Interviewer: The target is a sugar metabolism cluster protein from Halobacteria: MADGDVVLNRNFEIDAQEGTRAELFAVEDSSYPGGYYYRFQYYAPEDGQQILRYDNAHDSDIGHHHRHVGDDVTGIEFDGLQDHVARFQQEVLQINARR

The starting binder is a nanobody, numbered sequentially along its chain: QVQLQESGGGLVQAGGSLRLSCAASGFTFDSNSMGWYRQAPGKEREFVAWIYWSGSANYADSVKGRFTISRDNAKNTVYLQMNSLKPEDTAVYYCARLGIEGDRLIAYWGQGTQVTVSS

Co-folded model of the target and the binder:
């Protein structure tokens, strides 16, 4: 049921003026690709728009680990949870710096 | 307090090489990744390269194959080896790190080091 341990459940302010936030969620679960079920999201709560998302939903066409930017979905590599978090955070920084 | 100190910038002819260093101090977090951004006059700051815990790296398309980022964890230092330099690489190069303060994700920036590539 609550079947693995929650190892990451964080929410960060990214830009106070734009109201953007990032959410990091991960549960240890050996049945999922990479040994975790995870969902990382960078979003604007006021308009409900998702800017960036990393997850490991099932989609064999592009691999097990996914990156969503708007409507675009691509496969990404998973080199462990810490690196994956760091990659997400760095990309959030990159997107936020362009704005 | 977190400090990032860049060095190694300068003037170089096109086709030449430079190696930038970034010495980091004042942080004790177990989760640190670092990298480089650059900013040319009149342009927005742009991503160059990033290095993760594992030693894995990610690069902007414009520098792939020419730049190599590396890390010496014992010295808390990150390097950017820049080969086959072009005039388009002329910019102030900033060392960067992400950190967490409370529930804010914060970018920390160095002062920058000038790289000028002459034709």
């Amino acid at each position: 049921m609550a079947d693995g341990d929650v190892v990451l459940n964080r929410n960060f302010e990214i830009d106070a003026q734009e109201g953007t936030r990032a959410e990091l969620f991960a549960v240890e679960d050996s049945s999922y690709p990479g040994g975790y079920y995870y969902r990382f999201q960078y979003y604007a709560p006021e308009d409900g728009q998702q800017i960036l998302r990393y997850d490991n939903a099932h989609d064999s066409d592009i691999g097990h680990h996914h990156r969503h930017v708007g409507d675009d979905v691509t496969g990404i590599e998973f080199d462990g949870l810490q690196d994956h978090v760091a990659r997400f955070q760095q990309e959030v920084l990159q997107i936020n710096a362009r704005r | 307090q977190v400090q990032l100190q860049e060095s190694g910038g300068g003037l170089v002819q096109a086709g030449g090489s430079l190696r930038l260093s970034c010495a980091a101090s004042g942080f004790t977090f177990d989760s640190n990744s670092m990298g480089w951004y650059r900013q040319a006059p009149g342009k927005e700051r742009e991503f160059v390269a990033w290095i993760y815990w594992s030693g894995s790296a990610n690069y902007a398309d414009s520098v792939k194959g020419r730049f190599t980022i590396s890390r010496d964890n014992a010295k808390n230092t990150v390097y950017l080896q820049m080969n086959s330099l072009k005039p388009e690489d002329t910019a102030v190069y900033y060392c960067a790190r992400l950190g967490i303060e409370g529930d804010r994700l914060i970018a920390y920036w160095g002062q920058g080091t000038q790289v000028t590539v002459s034709s």

Where do they meet?

Designer: The binder's CDR2 loop and framework lie along a target helix, from Gln82 to Gln94, while CDR3 touches both that helix and a target strand at Phe12, Glu13 and Ile14. All structures and binding effects here are computed, not measured. Each variant is built on the best design so far, the incumbent, and compared with it.

Interviewer: Suppose the binder has threonine in place of Tyr52 and glycine in place of Asp103. Is it a poorer binder?

Designer: Yes, a far poorer one, by prediction. Tyr52 rests on target Ala86 and Arg87, and Asp103 pairs backbones with target Glu13. Threonine may cover too little helix, and glycine may loosen the loop, but the variant has no reliable pose to inspect.

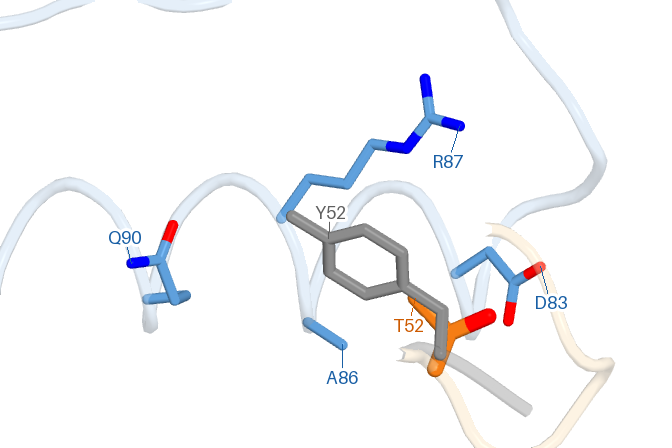
Threonine in place of Tyr52, overlaid on the incumbent's pose near target Ala86 and Arg87, with the old side chain gray, the new orange and target residues blue. Throughout, dashed lines are the polar contacts of just the one model drawn; some don't hold up in repeat predictions, and the text doesn't count them.

Interviewer: Would tyrosine in place of Trp53, leucine in place of Ser56, tyrosine in place of Leu98 and lysine in place of Leu105 disrupt binding?

Designer: Yes, predicted binding is severely disrupted, and no convincing complex forms. Trp53 and Leu98 lean on the helix, which Ser56 only grazes. Leu105 nestles among target Phe12, Ile14 and Gln89, where a charge is plausibly costly.

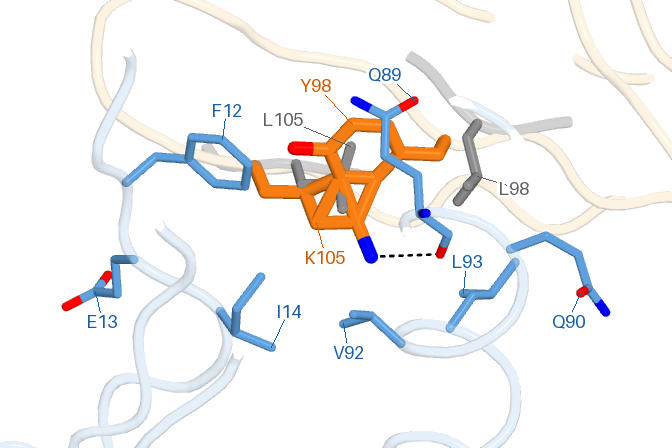
Lysine in place of Leu105 and tyrosine in place of Leu98, near target Phe12, Ile14, Gln89 and Leu93.

Interviewer: Your verdict on valine in place of Ile100 with lysine in place of Leu105: help, hindrance or neither?

Designer: A large predicted hindrance, leaving the pose uncertain. Both original residues touch target Phe12. The recurring lysine is my suspect, though it is not isolated.

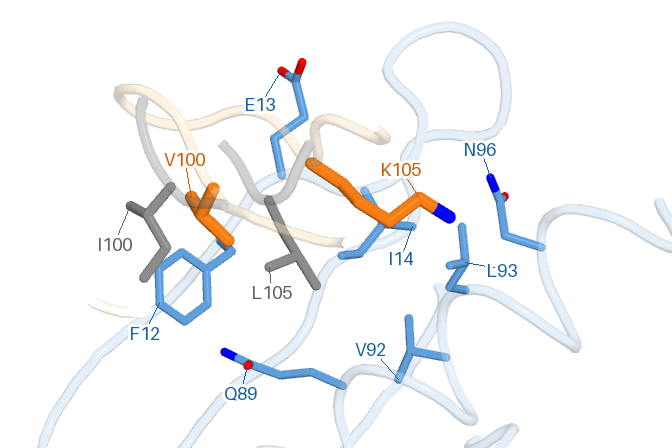
Lysine in place of Leu105 and valine in place of Ile100, overlaid near target Phe12, Ile14 and Gln89.

Interviewer: True or false: asparagine in place of Tyr52, phenylalanine in place of Ile100, glycine in place of Arg104 and lysine in place of Ala107 change binding very little.

Designer: False; modelled binding deteriorates sharply. The originals touch the helix and target Phe12 and Glu13, with Ala107 just brushing target Leu93. With no dependable new pose, I cannot apportion blame.

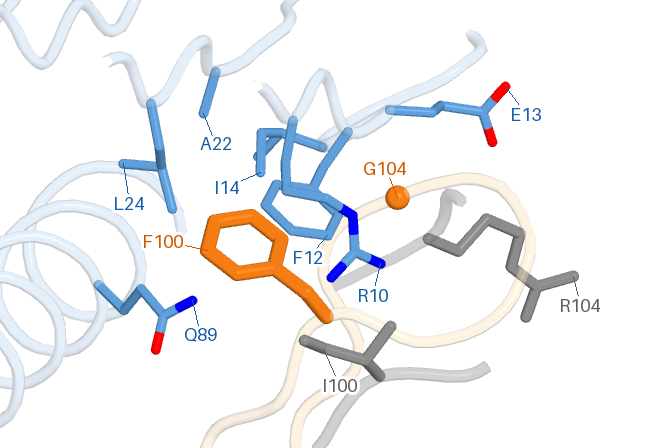
Phenylalanine in place of Ile100 and glycine in place of Arg104, overlaid near target Phe12 and Glu13.

Interviewer: Are serine in place of Trp50, histidine in place of Trp53, arginine in place of Ser54 and tryptophan in place of Asp103 harmful or helpful?

Designer: Very harmful, the prediction suggests, and the binder's placement is unresolved. Trp50 covers target Gln90 and Leu93, while Trp53 and Ser54 hydrogen-bond to target Asp83. Serine probably cannot replace Trp50's broad surface, though any of these mutations could contribute.

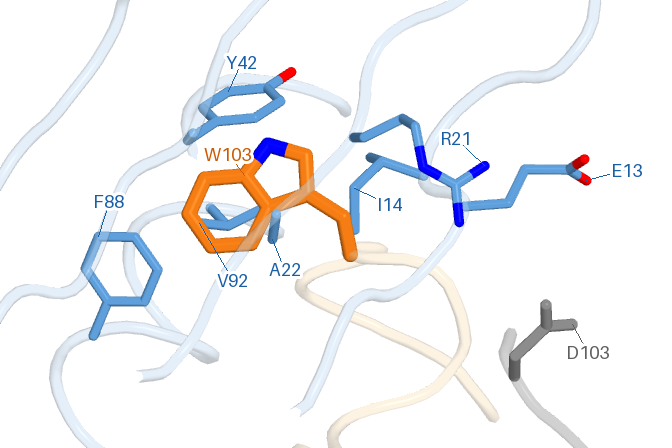
Tryptophan in place of Asp103, overlaid near target Glu13, Ile14 and Arg21.

Interviewer: Do asparagine in place of Tyr52 and aspartate in place of Ser54 strengthen binding?

Designer: No, predicted binding gets much weaker, with no trustworthy pose. Asparagine removes the ring lying on the helix, and aspartate may repel target Asp83, to which serine donates a hydrogen bond.

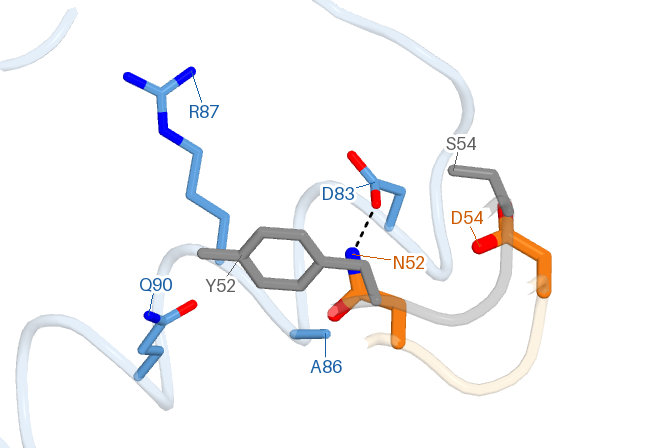
Asparagine in place of Tyr52 and aspartate in place of Ser54, near target Asp83, Ala86 and Arg87.

Interviewer: Suppose we have aspartate in place of Asn58 and glutamate in place of Asp103. A poorer binder?

Designer: No, a better one, as modelled, and it becomes the incumbent. Asn58 hardly reaches target Gln90, whereas Asp58 forms a salt bridge with target Arg87. Glu103 keeps the backbone pairing, and binder Ser56 gains a hydrogen bond to target Asp83. The new charge pair is a plausible cause, but the mutations arrive together.

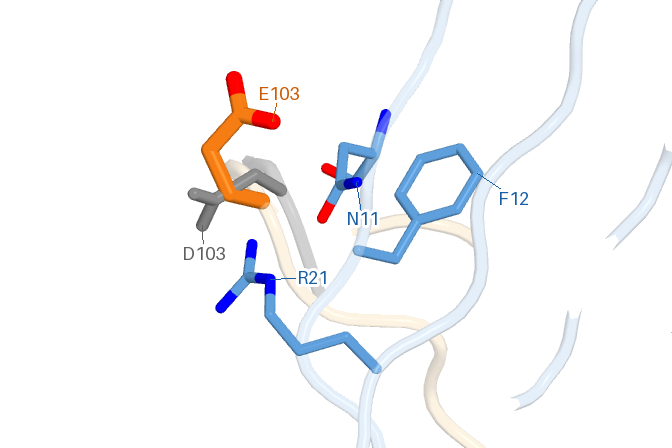
Glutamate in place of Asp103, near target Asn11, Phe12 and Arg21.

Interviewer: Would serine in place of Trp53 and asparagine in place of Asp58 disrupt binding?

Designer: Yes, computed binding suffers badly. Serine only skims target Gln82, where tryptophan packs. The salt bridge to target Arg87 disappears, as does binder Ser56's hydrogen bond, and any of these losses might matter.

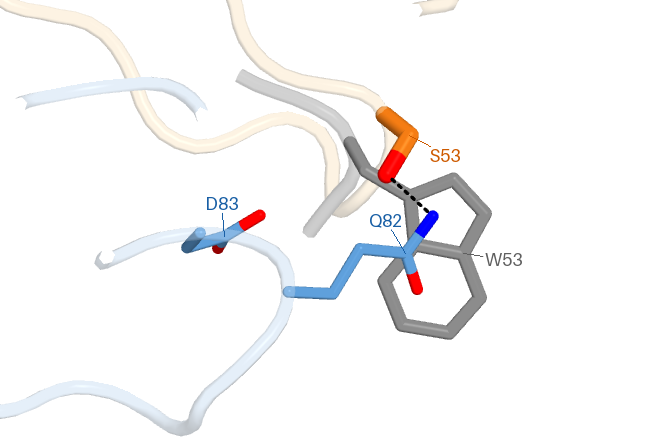
Serine in place of Trp53, near target Gln82 and Asp83.

Interviewer: Help, hindrance or neither: asparagine in place of both Ser33 and Asp58?

Designer: A major hindrance in the prediction, with no settled pose. Ser33 scarcely meets target Ala86, so I suspect the lost charge opposite target Arg87, although crowding at position 33 is possible.

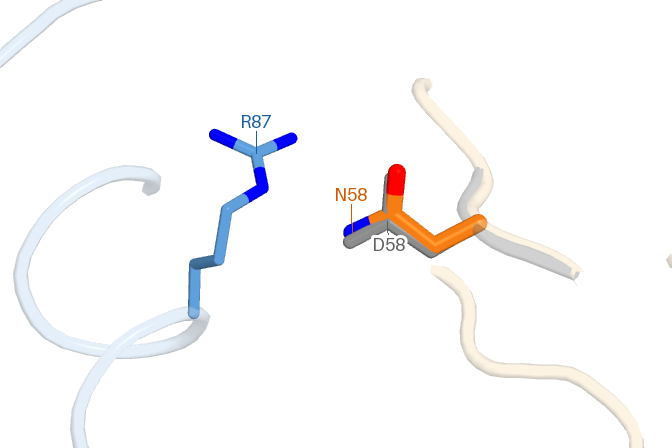
Asparagine in place of Asp58, overlaid near target Arg87.

Interviewer: True or false: alanine in place of both Trp53 and Gly99, valine in place of Ile100 and lysine in place of Arg104 change little.

Designer: False; predicted binding improves, and all are carried forward. The contacts don't explain why. Ala53 gives up packing against target Gln82, and Ala99, like glycine, makes no lasting contact. Val100 still meets target Phe12, and Lys104 touches target Glu13 without arginine's salt bridge. Trp53 looks dispensable here, which points toward Asp58 in the earlier variant that changes both.

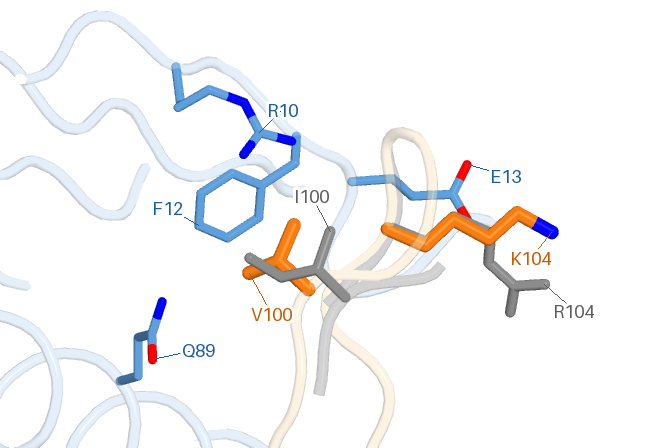
Valine in place of Ile100 and lysine in place of Arg104, near target Phe12 and Glu13.

Interviewer: Harmful or helpful: asparagine in place of Tyr52, glutamate in place of Asp58, lysine in place of Glu103 and arginine in place of Leu105?

Designer: Apparently very harmful to modelled binding, with no credible pose. Position 58 keeps its charge, but Tyr52's ring is gone, and arginine probably suits Leu105's largely nonpolar niche poorly.

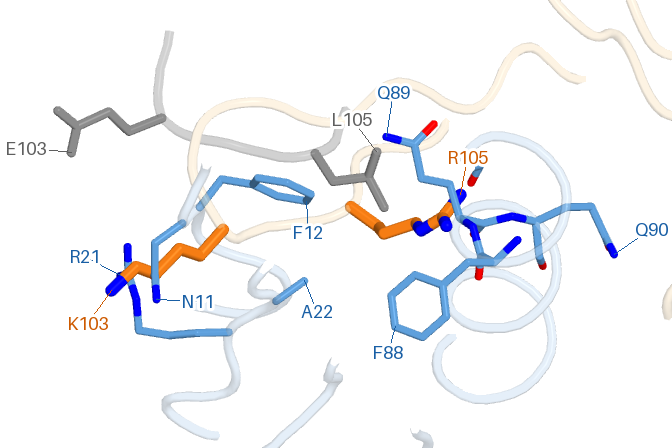
Arginine in place of Leu105 and lysine in place of Glu103, overlaid near target Phe12, Arg21 and Gln89.

Interviewer: Do asparagine in place of Asp58 and isoleucine in place of Val100 strengthen binding?

Designer: No, it is expected to be much weaker. Isoleucine meets target Phe12 as valine does, while Asn58 loses the bridge to target Arg87 and finds no steady partner. That again implicates the charge.

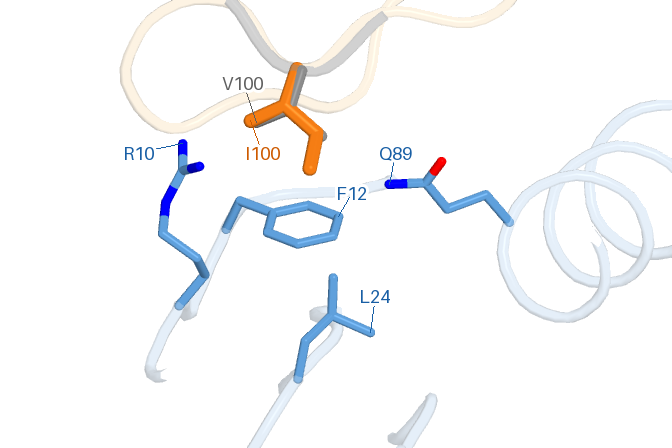
Isoleucine in place of Val100, near target Arg10 and Phe12.

Interviewer: Suppose there is serine in place of Asp30 and leucine in place of Ser31. A poorer binder?

Designer: No, about as good by prediction, so the incumbent stays. Position 30 has no stable contact either way, and position 31 only brushes target Gln82, suggesting both are peripheral here.

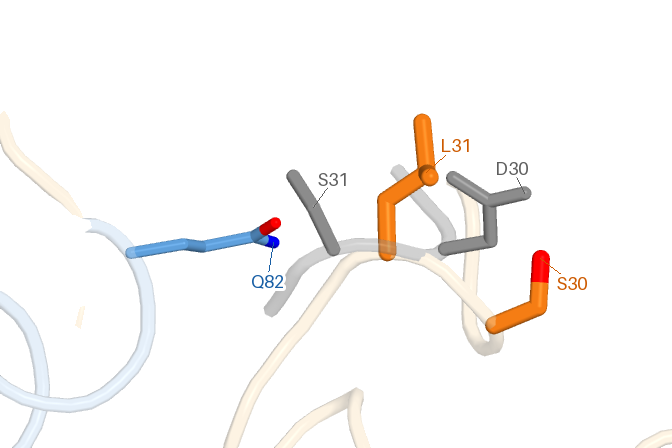
Leucine in place of Ser31 and serine in place of Asp30, with target Gln82.

Interviewer: Would arginine in place of Tyr52 and tryptophan in place of Leu98 disrupt binding?

Designer: Yes, predicted binding falls steeply, and the pose becomes doubtful. Arginine would bring positive charge beside target Arg87. Leu98 fits against target Gln89, Gln90 and Leu93, where tryptophan, like the earlier tyrosine, may be too bulky.

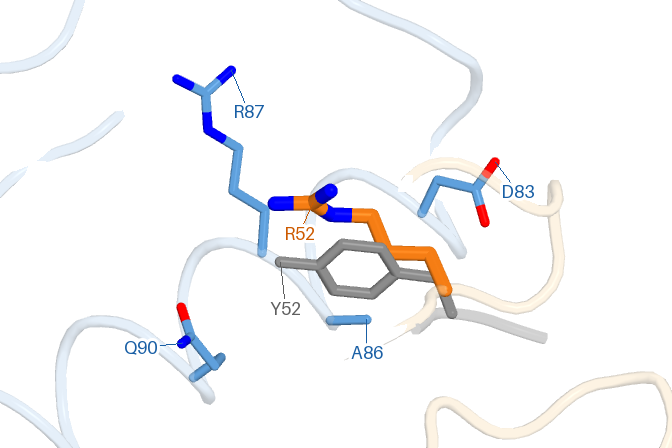
Arginine in place of Tyr52, near target Asp83, Ala86 and Arg87.

Interviewer: Your verdict on arginine in place of Ser56 with phenylalanine in place of Val100?

Designer: A predicted hindrance. Arg56 gains a salt bridge to target Asp79, and Phe100 reaches target Leu24 and Gln89 as well as Phe12. However, binder Lys104's packing and Leu105's backbone bond to target Glu13 both vanish. The ring may push CDR3 off the strand, so added contacts need not mean improvement.

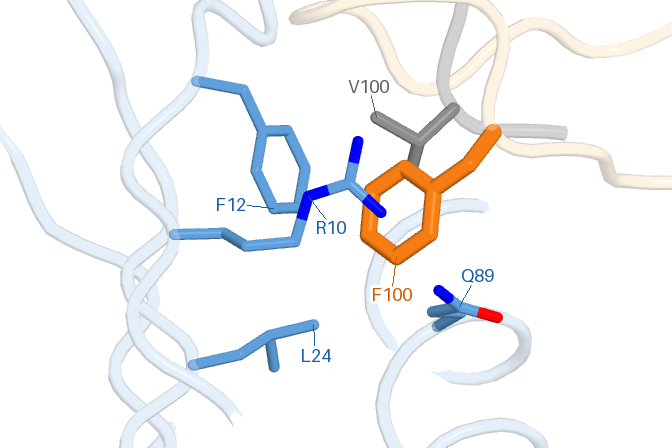
Phenylalanine in place of Val100, near target Phe12, Leu24 and Gln89.

Interviewer: True or false: alanine in place of Ser54 and asparagine in place of Gly102 change little.

Designer: False; computed binding improves, making this the incumbent. Position 54 now bonds to target Asp83 through its backbone instead of a hydroxyl, and Ala53's backbone joins in. Asn102 loses glycine's backbone bond to target Arg10. CDR2 may sit better around the carboxylate, but neither mutation can take sole credit.

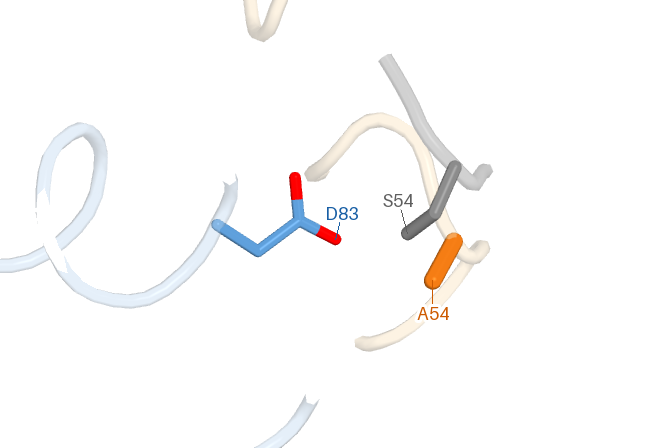
Alanine in place of Ser54, near target Asp83.

Interviewer: Are histidine in place of Ser31 and tyrosine in place of Lys104 harmful or helpful?

Designer: Very harmful, going by the prediction. Position 31 loses the backbone bond it now makes to target Gln82. Tyr104 still touches target Glu13 but lacks a complementary charge, and binder Leu105's backbone bond to that residue disappears, suggesting disturbed strand pairing.

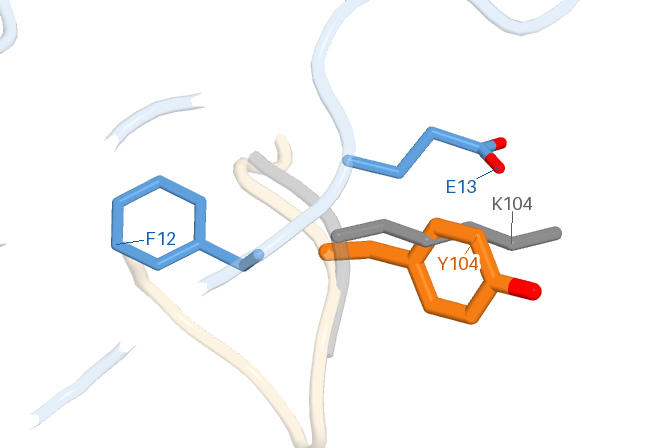
Tyrosine in place of Lys104, near target Phe12 and Glu13.

Interviewer: Do aspartate in place of Ser33, arginine in place of Tyr52, glutamine in place of Asp58 and isoleucine in place of Leu105 strengthen binding?

Designer: No, modelled binding gets far weaker, without a clear pose. Both the ring and the acid that meet target Arg87 are removed, so this says little about isoleucine alone.

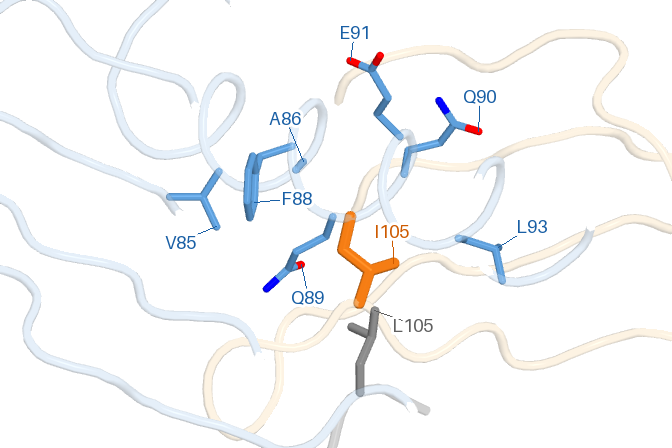
Isoleucine in place of Leu105, overlaid near target Phe88, Gln89 and Leu93.

Interviewer: Which design comes out best?

Designer: The incumbent, predicted to bind far better than the start: QVQLQESGGGLVQAGGSLRLSCAASGFTFDSNSMGWYRQAPGKEREFVAWIYAAGSADYADSVKGRFTISRDNAKNTVYLQMNSLKPEDTAVYYCARLAVENEKLIAYWGQGTQVTVSS

Its mutations leave Ala53, Ala54, Asp58, Ala99, Val100, Asn102, Glu103 and Lys104.

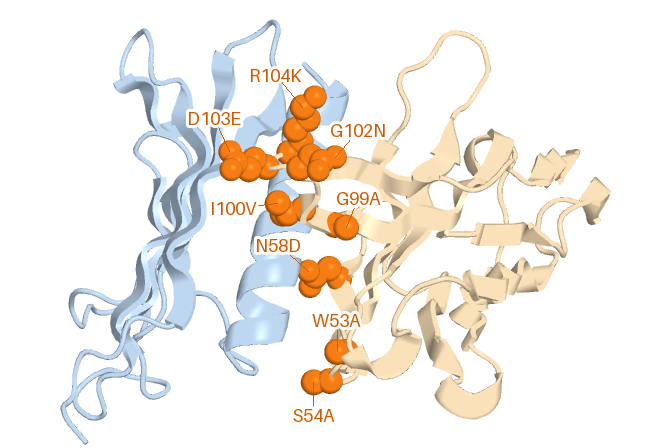
The final complex, target pale blue and binder pale orange, with side chains that differ from the start as orange spheres.

Interviewer: What does this target want from a binder?

Designer: Along the helix, the predictions favor aromatic Tyr52, acidic Asp58 opposite target Arg87, and small residues at 53 and 54 whose backbones meet target Asp83. Binder Tyr37, Phe47, Trp50, Leu98 and Trp109 supply aromatic and aliphatic cover around target Gln90, Leu93 and Gln94.

At the strand, they favor a modest aliphatic residue at 100, a positive one at 104 and leucine at 105, with the backbones of 103 and 105 paired to target Glu13.

They disfavor neutralizing 58, removing the ring at 52, charging 105, or putting bulky rings at 98 or 100. Since the mutations always come in groups, each preference remains an inference.